# Refining a minibinder against a YbhB/YbcL family protein

The surface this binder covers is built mostly from loops, where exposed hydrophobic side chains lie among arginines and lysines, with a short stretch of helix at one edge. It belongs to a YbhB/YbcL family Raf kinase inhibitor-like protein from Thermoplasmata, and the sequence used here may be one domain of that protein.

Target sequence: MILECPILEEGNRLPVKYTCKGEGISPPLRIKNVPEDTESLVVVMLDPDAPLKTFIHWLLYDIPPDVDYIEENERRYKQGRNSLFRIGYFPPCPPWGEHRYVFTVYAIDKELNLKEGATFRRIKKHMKDHIIQSAELVTLFKK

Starting binder, 77 residues: QDEEEKEKKARRIVKQAIRAFKQFRSSNPDVTEEEFEKYEREFIYALIYLLSENGIPPYFLEALIAFLDDDDDDDDD

Modelled complex:
């Protein structure tokens, strides 16, 4: 399985459009080679460089397994609560330096069937022992 | 002036986040007290991170965390 972002700039830099310095909408993603026994997909965006605790920027879940393209400003699938407990995408806005913004796609063997607004803790609990495969995409942004 | 605008924006985001956290609590009665305490700690860390972006001194953030840890002994792992 492969996770790509078609709009990344040189050096896997996330364009300003998808950050606090621009429109602050979610970026598009492409997913390739989803395992045949997949029942749903989960997409997660994290900042592991946040100083106190990993910051959760974006959670998508119960994505149909045949979806190969996540649109810019995606609204078709269930979204979870970011670290500020708001449903949806919270744009990168690092106070200092260059941070990693790590996207992960999980192919899982069930639908989570959680209502919209699930937390990452709850999503992880329901994915446990159901992950077929995962893929990472590391992006960078400096303010 | 730029500092005043950053502070005003940060206050607005913090207010929105606090409202969302309260709604999460009221909308999820199946969340146990133990789980809620973990969510509360994570939320406070996220707020401290957001405030540090706007020039809040690190020692203030450390003092706030220490105060919260005295009320919650589930902070390992």
């Amino acid at each position: 399985m492969i996770l790509e972002c078609p709009i990344l700039e040189e050096g896997n830099r996330l364009p300003v459009k998808y950050t606090c310095k621009g429109e602050g909408i979610s970026p598009p993603l492409r997913i390739k080679n989803v395992p045949e026994d997949t029942e749903s997909l989960v997409v997660v965006m994290l900042d592991p460089d946040a100083p106190l605790k990993t910051f959760i920027h974006w959670l998508l879940y119960d994505i149909p397994p045949d979806v190969d393209y996540i649109e810019e400003n995606e609204r078709r699938y269930k979204q979870g609560r970011n670290s500020l407990f708001r449903i949806g995408y919270f744009p990168p806005c690092p106070p200092w330096g260059e941070h990693r913004y790590v996207f992960t796609v999980y192919a899982i063997d069930k639908e989570l069937n959680l209502k919209e607004g699930a937390t990452f803790r709850r999503i992880k609990k329901h994915m446990k022992d159901h992950i077929i495969q995962s893929a990472e995409l590391v992006t960078l942004f400096k303010k | 002036q730029d500092e005043e605008e950053k502070e005003k924006k940060a206050r607005r985001i913090v207010k929105q986040a606090i409202r969302a956290f309260k709604q999460f609590r009221s909308s999820n009665p199946d969340v146990t007290e133990e789980e809620f305490e973990k969510y509360e700690r994570e939320f406070i860390y996220a707020l401290i991170y957001l405030l540090s972006e706007n020039g809040i001194p690190p020692y203030f953030l450390e003092a706030l965390i220490a105060f919260l840890d005295d009320d919650d002994d589930d902070d390992d792992d």

The binder lays its first two helices across this surface. Every structure and binding effect below is computed, and none comes from a measurement. Each trial changes the best design so far, called the template, and is judged against it.

## 1. Ser27Ala

By the model's reckoning, the Ser27Ala variant binds about as well as the template. Neither serine nor alanine at this position in the binder's first helix makes steady contact with the target, so losing the hydroxyl appears to cost nothing. The template stays.

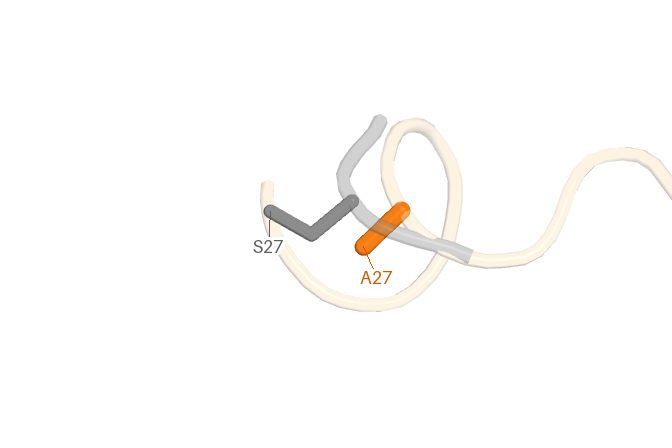
Ser27Ala, with the old side chain in gray and the new one in orange; target residues, blue in these close-ups, are too distant to be drawn here. Dashes in these pictures mark polar contacts in a single prediction; a bond that most other predictions lack is treated as absent in the text.

## 2. Phe24His + Tyr39Leu

The predicted affinity of this variant comes out far behind the template's. The binder's Phe24 rests against target Arg81, Phe85 and Thr119. Its Tyr39 meets target Phe85, Thr119 and Arg121, and hydrogen-bonds to Thr119.

The variant has no reliable placement on the target, so its contacts cannot be read. Histidine is more polar than phenylalanine, and leucine's side chain cannot hydrogen-bond; either could matter. Both changes are dropped.

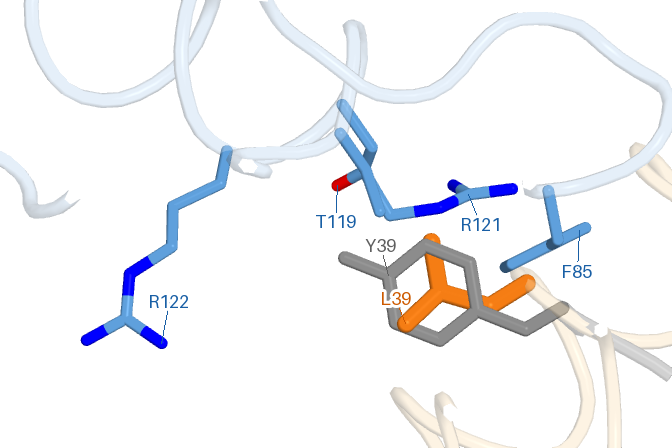
Tyr39Leu, laid onto the template's pose, with target Phe85, Thr119, Arg121 and Arg122.

## 3. Lys38Arg

Predicted binding outlook for Lys38Arg: likely neutral. Lys38, in the binder's second helix, touches target Arg121 despite their like charges. Arginine loses that packing but keeps a positive charge nearby, so the electrostatics probably change little. Lysine is retained.

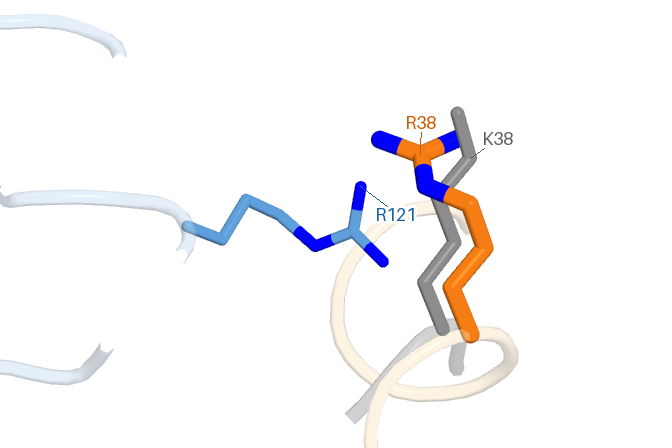
Lys38Arg beside target Arg121.

## 4. Glu3Pro + Glu42Asp

The model rates this variant about as good a binder as the template. Binder position 3 has no steady target contact with either residue. Glu42, in the second helix, lies against target Lys53 and forms a salt bridge with target Arg121. The shorter aspartate keeps both interactions and also pairs with the charge of Lys53, suggesting that either acid fits. Neither change is adopted.

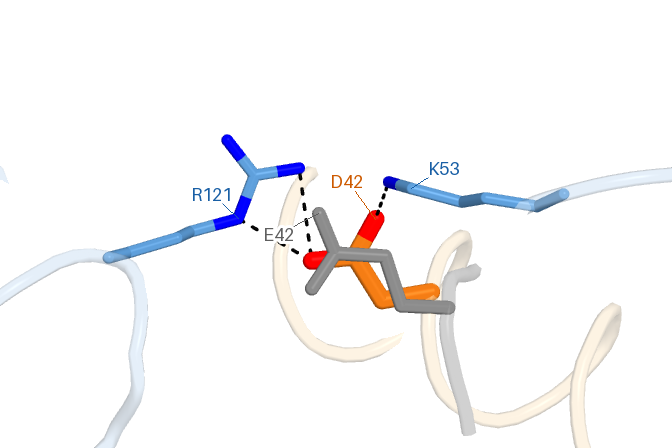
Glu42Asp with target Lys53 and Arg121.

## 5. Glu42Arg + Tyr49Ala

Set against the template, this variant's computed affinity falls far behind, and no dependable bound structure emerges. Arginine would put a positive charge beside target Lys53 and Arg121. Alanine removes the binder ring that nestles among target Ala50, Pro51, Phe55 and Pro95. Both are plausible causes, and this trial cannot separate them. The template is unchanged.

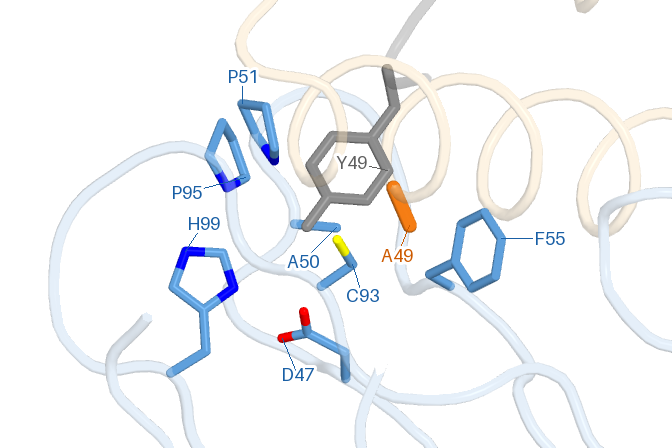
Tyr49Ala, laid onto the template's pose, with target residues including Ala50, Pro51, Phe55 and Pro95.

## 6. Phe21Ser + Phe43Ile

The predicted outlook for this pair is strongly negative. The binder's Phe21 and Phe43 reach target Phe85 from different helices, and Phe43 also covers target Leu84. A small polar serine and a branched isoleucine would probably leave this hydrophobic patch poorly enclosed, though the variant's position is too uncertain to confirm it. Both phenylalanines stay.

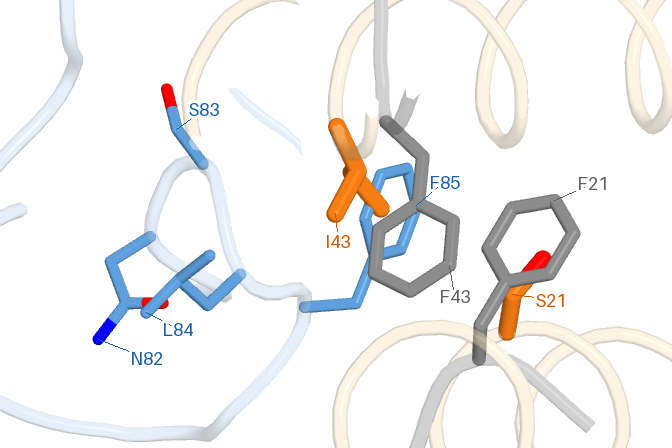
Phe21Ser + Phe43Ile, laid onto the template's pose, with target Asn82, Ser83, Leu84 and Phe85.

## 7. Phe24Glu

By the model's reckoning, Phe24Glu is a far weaker binder than the template, with no convincing bound arrangement. A glutamate might seem a natural partner for target Arg81, but the original ring also contacts target Phe85 and Thr119. This lone change suggests that the site needs broad nonpolar contact more than an opposite charge. It is discarded.

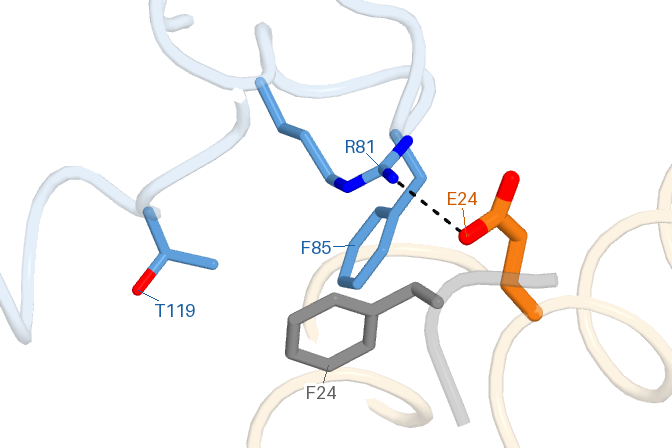
Phe24Glu with target Arg81, Phe85 and Thr119.

## 8. Phe24Val + Ser27Gln

The modelled affinity of this variant comes out far below the template's, and its placement is unresolved. Valine is hydrophobic, but probably too short to span target Arg81, Phe85 and Thr119 as the ring does. Binder Ser27 has no steady contact to lose, which points to position 24, although glutamine is not tested alone. Neither change is kept.

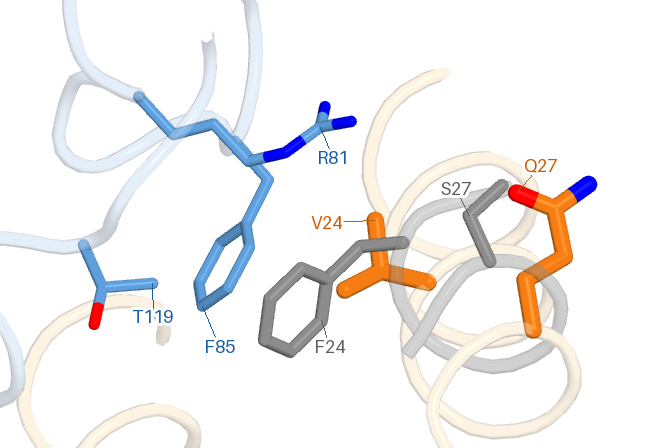
Phe24Val + Ser27Gln, laid onto the template's pose, with target Arg81, Phe85 and Thr119.

## 9. Phe43Met + Leu47Phe

Computed binding outlook for this pair: likely negative. Methionine replaces the binder's flat ring against target Leu84 and Phe85 with a flexible chain. Binder Leu47, which only grazes target Leu84, becomes bulkier. The model cannot place the variant securely, but the result suggests that shape matters here as well as hydrophobicity. The template stands.

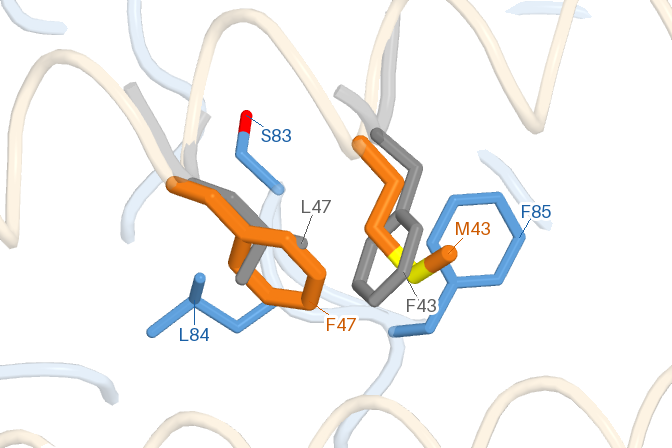
Phe43Met + Leu47Phe with target Ser83, Leu84 and Phe85.

## 10. Ala17Phe

The model makes Ala17Phe a much weaker binder than the template. Ala17, in the binder's first helix, already touches target Leu84 with only a methyl group. A phenyl ring probably has no room there, which would explain why no trustworthy complex is found. Alanine stays.

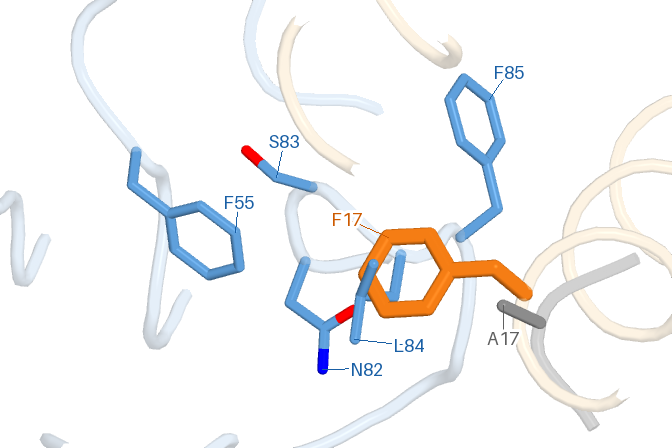
Ala17Phe, laid onto the template's pose, with target residues including Phe55, Leu84 and Phe85.

## 11. Leu50Ser + Glu53Lys

In predicted affinity, this variant trails the template by a wide margin, and it has no settled position. The binder's Leu50 contacts target Leu84, while its Glu53 lies against target Cys93 and Pro95 and forms a salt bridge with Lys143. Serine withdraws hydrophobic cover, and lysine brings a like charge toward Lys143. Either could be responsible, and both are rejected.

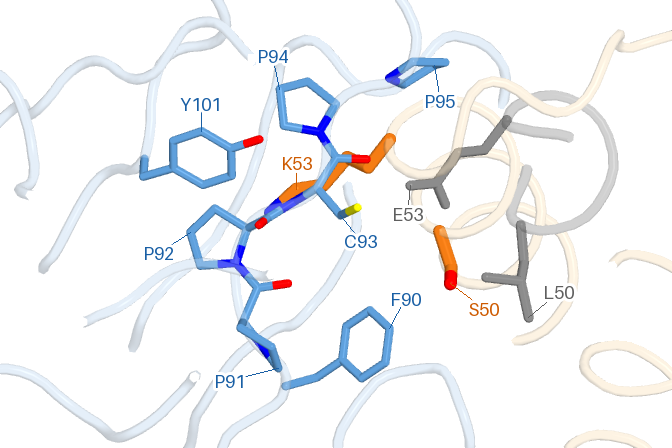
Leu50Ser + Glu53Lys, laid onto the template's pose, with target residues including Phe90, Cys93 and Pro95.

## 12. Glu42Phe

The modelled outlook for Glu42Phe is strongly negative, with no credible docking. The change removes the binder's salt bridge to target Arg121 and sets a bulky neutral ring near target Lys53. Since aspartate is tolerated, the lost charge is a likely cause, perhaps along with crowding. Glutamate is retained.

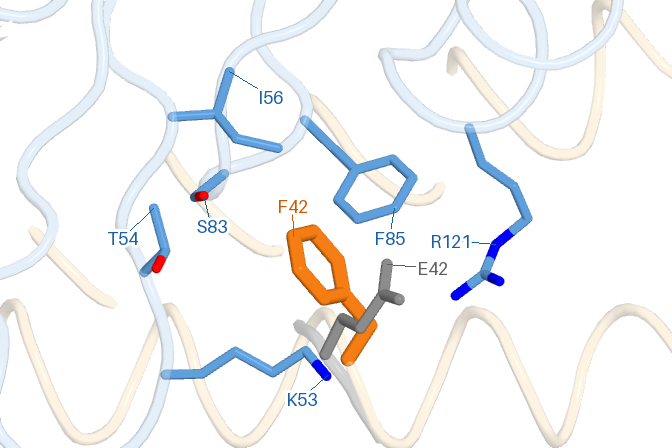
Glu42Phe, laid onto the template's pose, with target residues including Lys53, Phe85 and Arg121.

## 13. Ala46Ile + Leu47Ile

By the model's estimate, this variant binds far more weakly than the template. Binder Ala46 sits close against target Phe55 and Ser83, and Leu47 just brushes target Leu84. Isoleucine may overfill position 46, and two adjacent beta-branched residues may strain the helix. With no reliable structure, both explanations remain inferences. The pair is dropped.

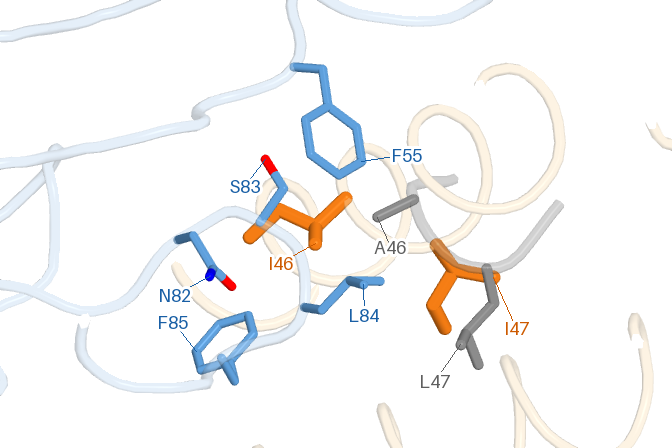
Ala46Ile + Leu47Ile, laid onto the template's pose, with target residues including Phe55, Ser83 and Leu84.

## 14. Gln16Arg + Tyr39Glu

The predicted affinity of this variant comes out ahead of the template's. Binder Glu39 preserves the tyrosine's contacts with target Phe85, Thr119 and Arg121, including a hydrogen bond to Thr119, and adds a salt bridge to Arg121. Elsewhere, binder Glu35 gains a salt bridge to target Arg122.

Binder Arg16 still leans on target Arg86, but trades glutamine's hydrogen bond for a nearby like charge. Better charge pairing around position 39 is therefore the likelier explanation, though neither change is isolated. Both enter the template.

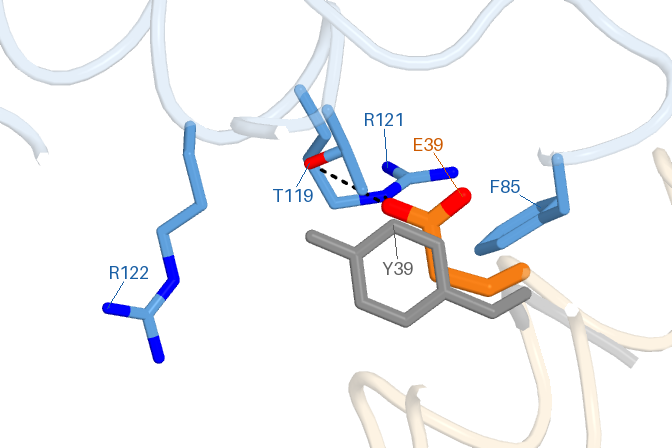
Tyr39Glu with target Phe85, Thr119, Arg121 and Arg122.

## 15. Glu42Lys

Predicted binding outlook for Glu42Lys: strongly negative. In the current template, binder Glu42 forms salt bridges with both target Lys53 and Arg121. Lysine would turn those attractions into repulsion, and the variant finds no dependable placement. Together with the aspartate, arginine and phenylalanine variants, this points to a need for an acid. Glu42 stays.

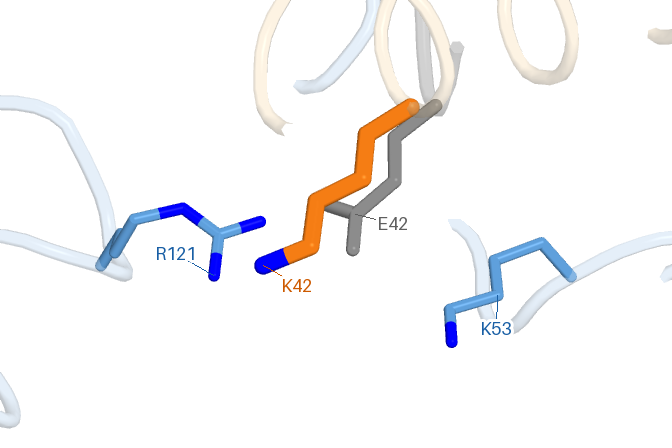
Glu42Lys, laid onto the template's pose, with target Lys53 and Arg121.

## 16. Arg41Glu + Glu53Met

By the model's reckoning, this variant is a stronger binder than the template. Binder position 41 has no steady target contact before or after, although glutamate may suit the positive surface at longer range.

In this template, binder Glu53 touches target Cys93 and Pro95 but lacks its earlier salt bridge. Methionine contacts target Phe55, Phe90 and Cys93, and there is a backbone hydrogen bond with target Lys143. A flexible nonpolar chain plausibly suits these neighbors better, but the credit cannot be divided. Both changes are carried forward.

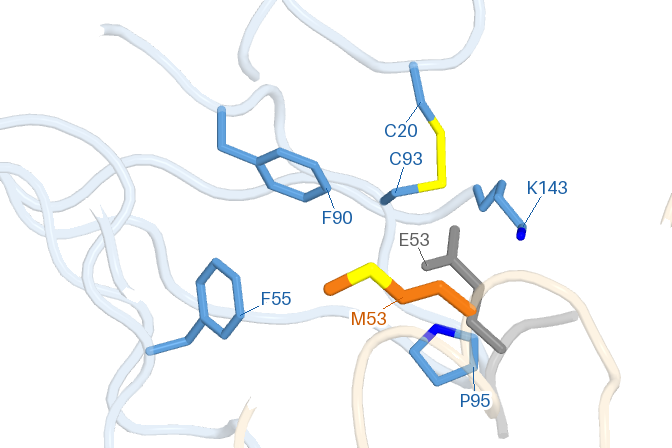
Glu53Met with target residues including Phe55, Phe90, Cys93 and Lys143.

## 17. Leu64Ala

The computed affinity of Leu64Ala comes out ahead of the template's. Position 64, in the binder's third helix, makes no steady target contact with either side chain, and binder Met53 loses its contact with target Phe55. The contacts do not explain the gain. The change is kept.

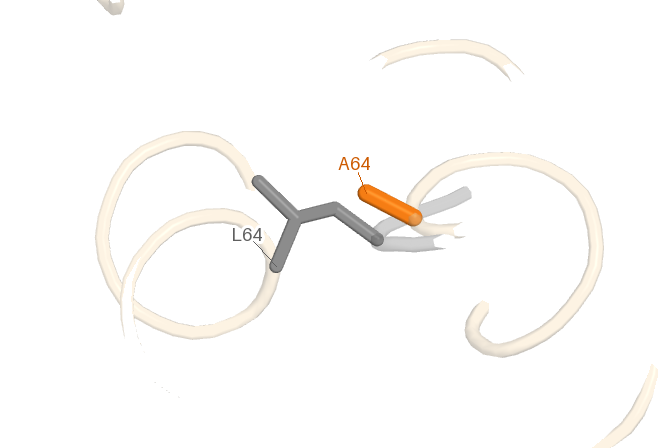
Leu64Ala, with no target residue near enough to be drawn.

## The resulting design

The best design carries Gln16Arg + Tyr39Glu + Arg41Glu + Glu53Met + Leu64Ala. It is predicted to bind far better than the starting design, and its interface is modelled with confidence.

Final sequence: QDEEEKEKKARRIVKRAIRAFKQFRSSNPDVTEEEFEKEEEEFIYALIYLLSMNGIPPYFLEAAIAFLDDDDDDDDD

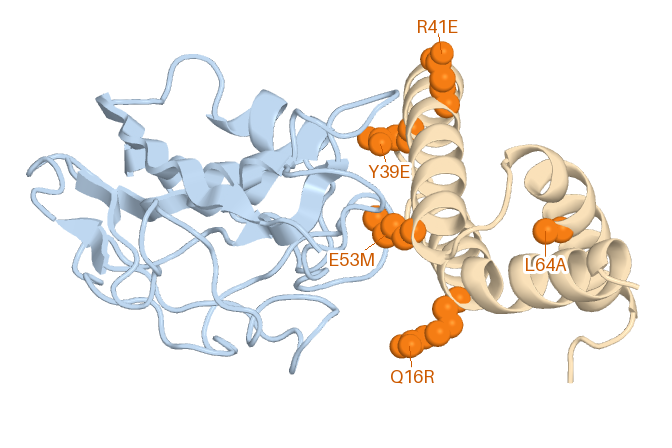
The final complex, with the target in pale blue, the binder in pale orange and the side chains that differ from the start as orange spheres.

## What this target wants from a binder

The predictions favor close hydrophobic cover over target Leu84 and Phe85, supplied by binder Phe21, Phe24, Phe43 and Leu50. Small residues appear to suit the tight spots at binder positions 17 and 46. The evidence is most direct for Phe24 and Ala17, which are each changed alone.

Further along the second helix, they favor keeping Tyr49, which sits among target Ala50, Pro51, Phe55 and Pro95 and, in the final model, hydrogen-bonds to target Asp47 and His99. Methionine at binder position 53 appears to suit target Phe90 and Cys93. Support for both comes from paired changes.

Toward target Lys53, Arg121 and Arg122, the predictions favor acids: glutamate or aspartate at binder position 42, probably glutamate at 39, and the salt bridges from Asp30 and Glu35. They disfavor a positive or aromatic side chain at 42, a charge in place of the ring at 24, extra bulk at 17, and variants that thin the hydrophobic cover.